Scientist: The target is fungal prefoldin subunit 6: MHFPLKLYMSSLSTVEAKLEAESKAFQVIQKELSQVIETRQRLESQQQENELVNKEFEHLDDESSIYKLIGPVLVKQERGEAVTNVKNRLNLITSEIERVEKQLTELTKKSELKKQEIAKLQMEYQQFLAAKK

The starting minibinder is: SSYEERLRRALEEAEEFYRELREMGYSREPARRIIDALREIARDPNITAEQAAGKLRRVFGDYIPEKVAKRIVEILRIVHPEVGAIMGAAMQ

Backbone model:
Amino acid sequence: MHFPLKLYMSSLSTVEAKLEAESKAFQVIQKELSQVIETRQRLESQQQENELVNKEFEHLDDESSIYKLIGPVLVKQERGEAVTNVKNRLNLITSEIERVEKQLTELTKKSELKKQEIAKLQMEYQQFLAAKK
Amino acid sequence: SSYEERLRRALEEAEEFYRELREMGYSREPARRIIDALREIARDPNITAEQAAGKLRRVFGDYIPEKVAKRIVEILRIVHPEVGAIMGAAMQ
Repeated sequence: MHFPLKLYMSSLSTVEAKLEAESKAFQVIQKELSQVIETRQRLESQQQENELVNKEFEHLDDESSIYKLIGPVLVKQERGEAVTNVKNRLNLITSEIERVEKQLTELTKKSELKKQEIAKLQMEYQQFLAAKK
Repeated sequence: SSYEERLRRALEEAEEFYRELREMGYSREPARRIIDALREIARDPNITAEQAAGKLRRVFGDYIPEKVAKRIVEILRIVHPEVGAIMGAAMQ
């Protein structure tokens, strides 16, 4: 039994190269997933912190003024403008969480597809190794 | 007065401020977050006004009610007089 050495090495080298490339792409996707998960957790913490303190803010004395941090200085602000600005910031955080949820969905789908491709390539590689014997 | 004495007094005032926050209507968790931020600022002997404002912004965002803001500045003036003076420079 004799395989053409050039053809065998070309075919095996091709599967090895594809497996290496797909494995590297999978590692990149896993790193991106970890980063997006961390971003989501940070945004959810920011949302909870702002909602907790700012909602309690709405139940305080109706006649009290509101101060804004401008750099390190507290400056008196109109109550209506301050309420609007807080609401707008909470809306921005919510929108950012929605964007991140979409990223998670897309990356999870890419991860599953890469995992399937790697499994296919691993099976092909083992078949080549078995044929060599 | 020494930093250690000012710190001790500021921390005592922070404990009273917790009760005041509760009487104002803050729930236990928000009140504790506010006090913890103040304690963190007080316990940093080299904190700048910008760094102190950054820690408060993490808890409140940009907006702080008048009664709370005035008490924070009062406490900061005890332990960090320069920080308290800068932060309260536009208060009446």

Where do they meet?

Colleague: The binder pairs with a target strand at Tyr67 and Leu69, covers target Pro72 and Leu74, and meets the helices bearing target Glu56 and Asn85. All structures and outcomes here are computed, with none measured experimentally.

Scientist: Trial 1 makes G61H and P65I. Binder Gly61 grazes target Leu69, and Pro65 rests on target Leu60. What happens?

Colleague: A predicted gain makes this the working design. His61 brushes target Gln46, Glu49 and Arg89, while Ile65 covers target Glu56 and Leu60. Isoleucine's branched side chain may fit better, but neither change is isolated.

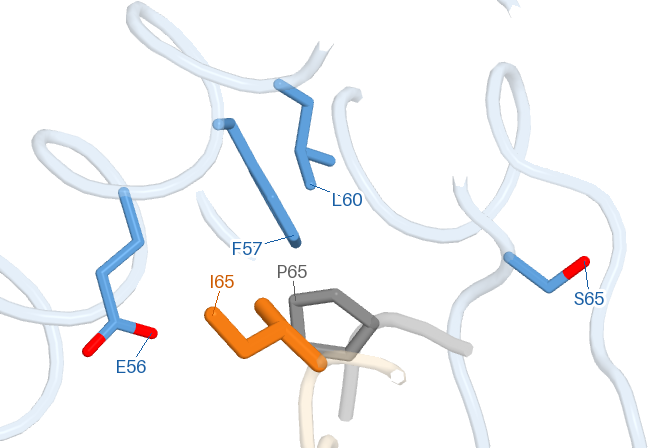
P65I near target Glu56 and Leu60, with the old side chain gray, the new orange and target residues blue. In every panel, a dashed line is a polar contact in that particular model; only those that persist from model to model count as bonds in the text.

Scientist: Trial 2 combines G25L, A53Y, E66R and M91Y. On the target, binder Gly25 grazes Leu52, Ala53 meets Leu69 and Pro72, Glu66 meets Ser65 and Tyr67, and Met91 covers Tyr67 and Leu74.

Colleague: It badly underperforms in silico, and the binder cannot be placed reliably. Tyrosine may overfill Ala53's space, though any of the changes could be responsible.

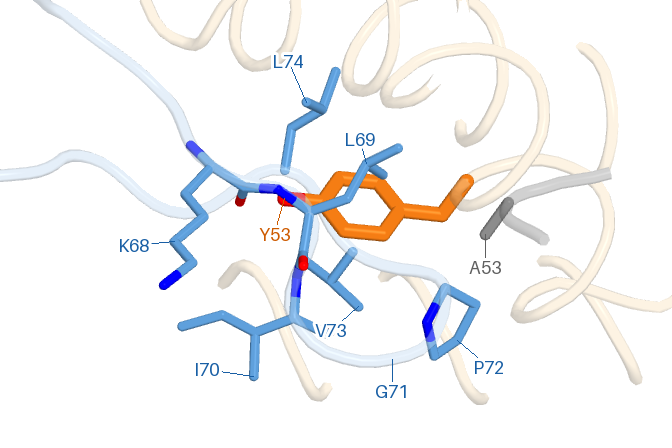
A53Y, overlaid on the earlier design's pose, near target Leu69 and Pro72.

Scientist: What about M87E in trial 3? Binder Met87 lies against target Leu69 and Leu74, with a backbone hydrogen bond to the latter.

Colleague: That is predicted to impair binding. Glu87 finds no lasting contact, and binder Met91 loses target Leu74. A charge probably suits these nonpolar leucines poorly.

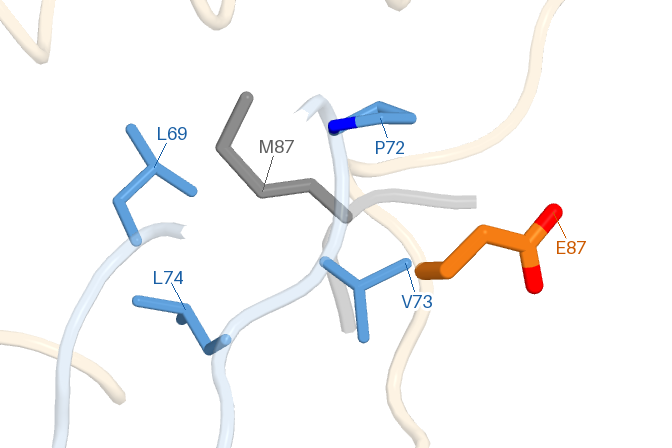
M87E near target Leu69 and Leu74.

Scientist: Trial 4 makes P30E, K67Q, I86W and G88F. Binder Pro30 skims target Leu52 and Ile86 meets target Pro72, while Lys67 and Gly88 lack consistent partners.

Colleague: This is expected to be a stronger binder and is carried forward. Glu30 only brushes target Lys55 and His59, Gln67 target Asp61, and Trp86 target Val73; Phe88 stays unengaged. Binder Tyr26, Phe60 and His61 gain packing along the target's Glu56 helix, so the benefit may be indirect.

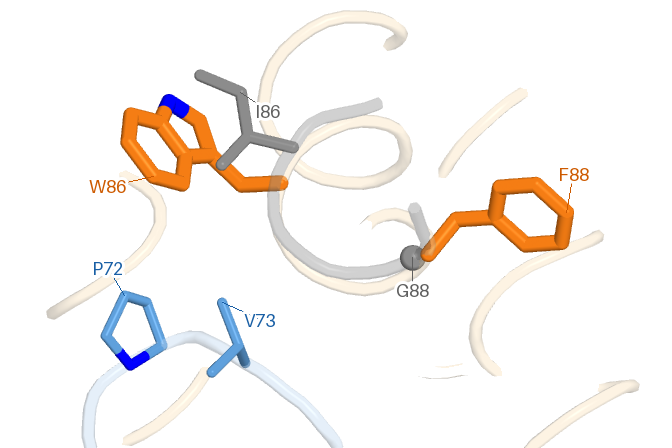
I86W and G88F with target Pro72 and Val73.

Scientist: Trial 5 is K70F, where binder Lys70 just reaches target Tyr67.

Colleague: The result is a predicted loss. Phe70 settles against that tyrosine, but binder Ala53 loses target Pro72, and Asp62 loses its backbone hydrogen bond to target Leu69. Accommodating the ring may shift the binder.

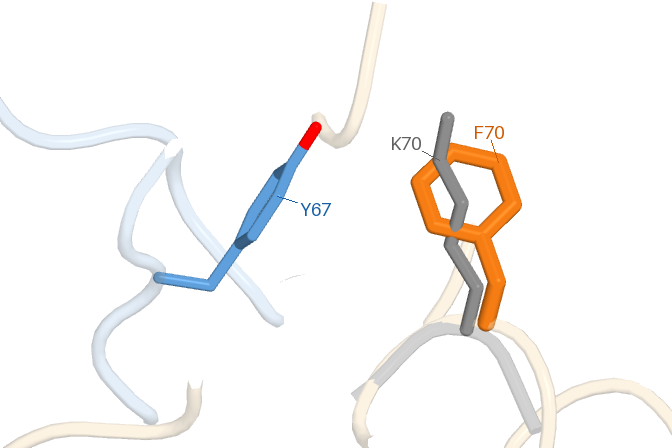
K70F beside target Tyr67.

Scientist: Trial 6 pairs A53L with D62M. Binder Ala53 sits against target Leu69 and Pro72; Asp62 has that backbone bond and a salt bridge to target Arg89.

Colleague: It is expected to be a much weaker binder. Leu53 meets target Pro72, Val73 and Leu74. Met62 keeps the backbone bond and contacts target Lys68, but cannot form a salt bridge. Lost charge pairing, crowding at 53, or both could explain it.

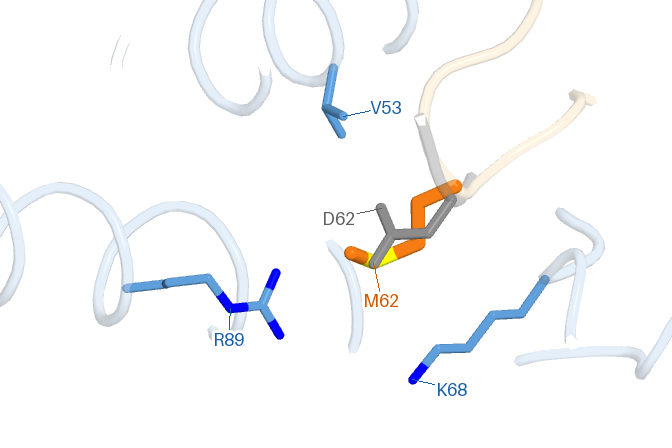
D62M near target Lys68 and Arg89.

Scientist: Trial 7 makes H61G, I65P, Q67R and F88G. Binder His61 contacts target Glu49 and Val53, Ile65 spans target Glu56, His59 and Leu60, Gln67 grazes target Asp61, and Phe88 has no regular partner.

Colleague: The predicted loss is large. Of the new residues, only Pro65 holds a contact, with target Glu56, and it lacks isoleucine's backbone hydrogen bond there. Reduced grip on that helix is a plausible cause.

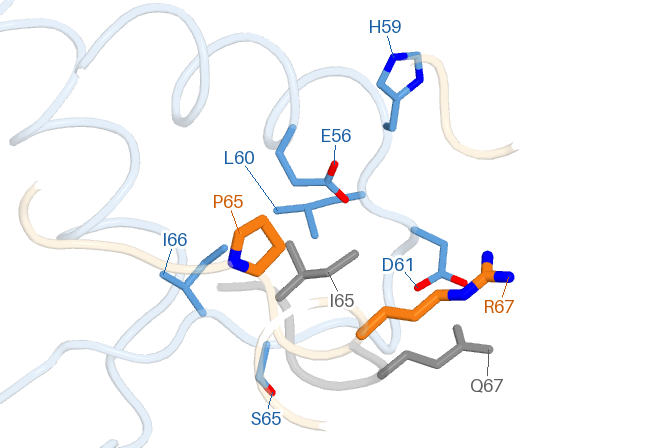
I65P and Q67R near target Glu56, Leu60 and Asp61.

Scientist: And R57G, trial 8? Binder Arg57 lies along target Leu69 and hydrogen-bonds to target Gly71's backbone.

Colleague: It is predicted to impair binding severely. Gly57 hardly reaches that leucine. Removing the side chain sacrifices packing and the hydrogen bond, and flexible glycine may also loosen the binder's helix.

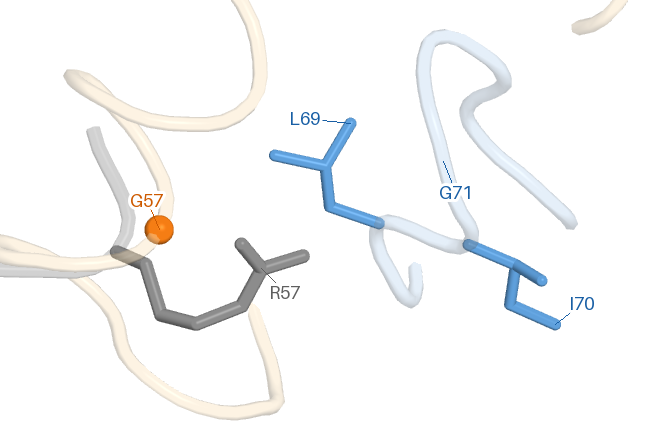
R57G near target Leu69 and Gly71.

Scientist: Trial 9 combines A49P, I65S, M87F and M91L. Binder Ala49 skims target Pro72, Ile65 holds the target helix, Met87 now lightly touches target Pro72 through Leu74, and Met91 covers target Tyr67 and Leu74.

Colleague: In silico, it underperforms by a wide margin. Pro49 and Leu91 retain their predecessors' contacts, and Phe87 meets target Leu74. Ser65 hydrogen-bonds to target Glu56 but loses target His59 and Leu60. That lost packing may contribute, though it is not isolated.

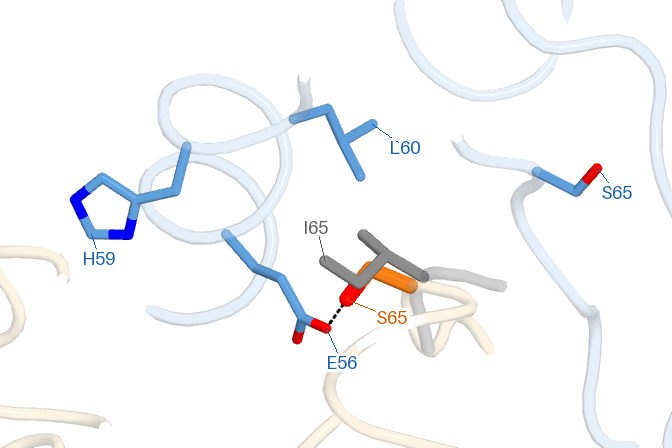
I65S near target Glu56, His59 and Leu60.

Scientist: Trial 10 makes R28E, R33Q, H61G and W86I. Binder Arg28 is unengaged, Arg33 grazes target Leu52, His61 contacts target Glu49 and Val53, and Trp86 brushes target Val73.

Colleague: These bring a large predicted loss. Glu28 and Gln33 hold no contacts, Gly61 scarcely reaches target Glu49, and Ile86 meets target Pro72. H61G is a suspect shared with trial 7, but removing positive charge near a glutamate-rich helix could also matter.

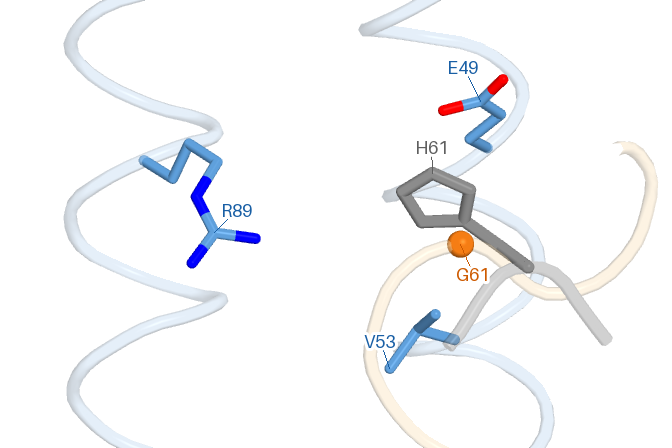
H61G near target Glu49 and Val53.

Scientist: Trial 11 is E66S. Binder Glu66 hydrogen-bonds to target Ser65's backbone and rests against it and target Tyr67.

Colleague: It outperforms the working design in silico and replaces it. Ser66 keeps those interactions, and binder Gln67 gains packing against target Ser64. A small polar side chain may let this end of the binder helix sit closer.

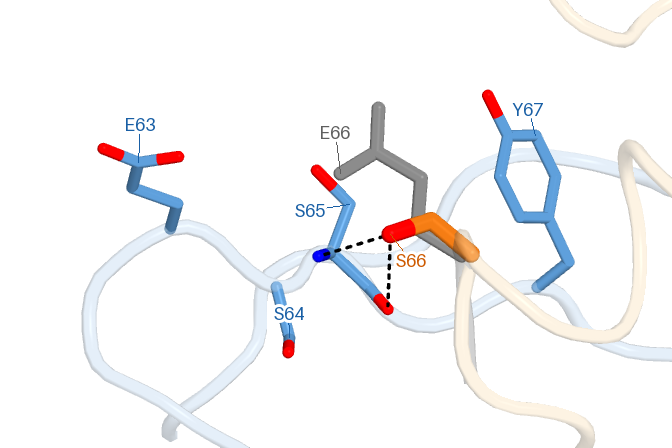
E66S near target Ser64, Ser65 and Tyr67.

Scientist: Trial 12 applies K70F with Ser66 present. Binder Lys70 still only skims target Tyr67.

Colleague: Predicted binding is about unchanged. Phe70 engages the tyrosine while binder Ala69 loses it. As in trial 5, the ring seems to buy its contact at the expense of others.

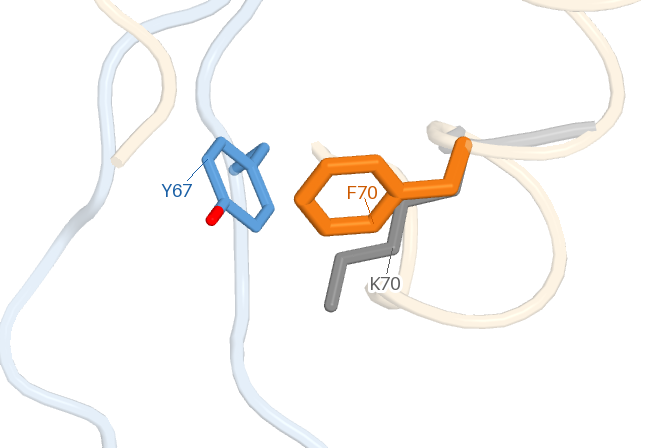
K70F beside target Tyr67.

Scientist: What does I65N do in trial 13? Binder Ile65 covers target Glu56, His59 and Leu60.

Colleague: The variant is expected to be a weaker binder. Asn65 retains target Glu56 and Leu60 and hydrogen-bonds to target His59's backbone, but binder Gln67 loses target Ser64. Isoleucine's shape and nonpolar surface apparently matter more than an added hydrogen bond.

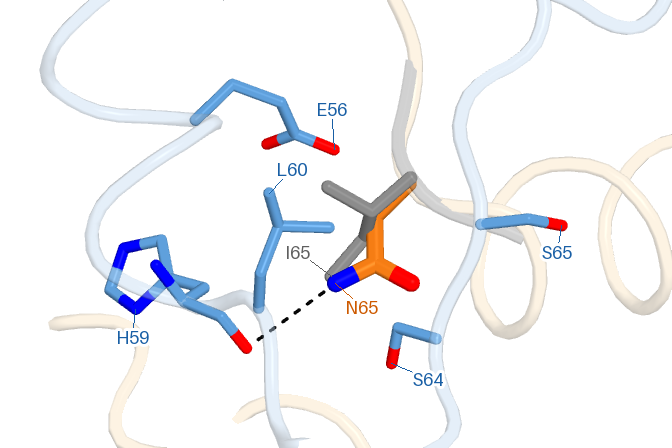
I65N near target Glu56, His59 and Leu60.

Scientist: Trial 14 is E15D. Binder Glu15 has no persistent target contact.

Colleague: It performs about equally in silico. Asp15 is also away from the interface and keeps the charge, which probably explains the tolerance.

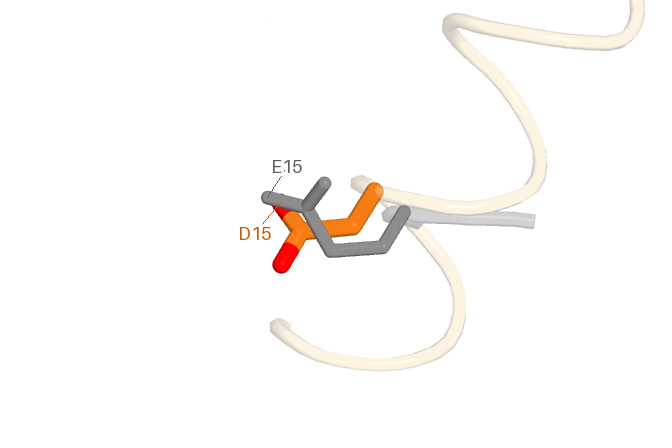
E15D, with no target residue close enough to draw.

Scientist: Trial 15 makes W86I alone. Binder Trp86 brushes target Pro72 and Val73.

Colleague: There is no clear predicted gain or loss, so Trp86 stays. Ile86 rests on the proline, suggesting that either nonpolar residue serves and that trial 10's loss owes more to its other changes.

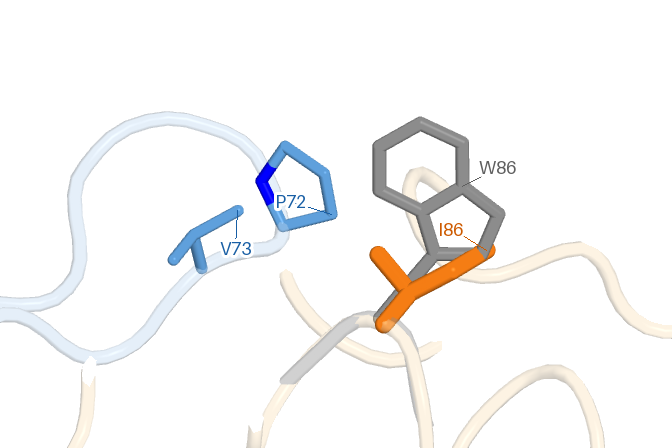
W86I near target Pro72 and Val73.

Scientist: Trial 16 is R57M. Binder Arg57 still contacts target Leu69 and bonds to target Gly71.

Colleague: Predicted binding holds roughly level, and Arg57 stays. Met57 loses the hydrogen bond but keeps the leucine contact. Compared with glycine, this suggests that packing or helix support matters more than charge.

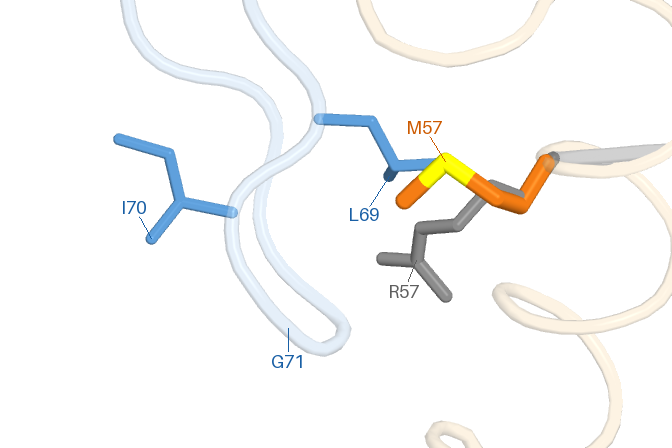
R57M near target Leu69 and Gly71.

Scientist: Which design is best overall?

Colleague: Trial 11's, a large predicted gain over the start, carrying P30E, G61H, P65I, E66S, K67Q, I86W and G88F: SSYEERLRRALEEAEEFYRELREMGYSREEARRIIDALREIARDPNITAEQAAGKLRRVFHDYIISQVAKRIVEILRIVHPEVGAWMFAAMQ

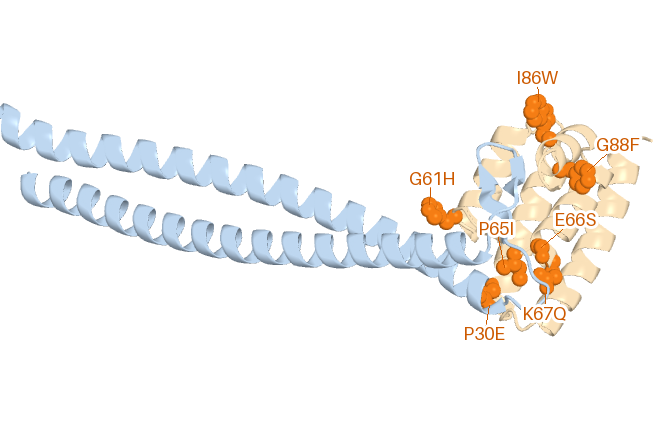
The final complex, with the target pale blue, the binder pale orange and side chains differing from the start as orange spheres.

Scientist: So what does this target want from a binder?

Colleague: The predictions favor backbone pairing from binder Asp62, Ile64 and Ser66 to target Leu69, Tyr67 and Ser65, with binder Tyr63 nestled between the target's strands and helices. Single changes support branched, nonpolar isoleucine at binder position 65, small polar serine at 66, a long side chain at 57 reaching target Leu69, and methionine over glutamate at 87.

Less certainly, since the evidence comes from combined changes, they favor small Ala53 beside target Pro72, His61 against target Glu49 and Val53, and acidic Asp62 facing target Arg89. They argue against glycine at binder position 57, asparagine at 65 and negative charge at 87, and offer no reward for phenylalanine at 70.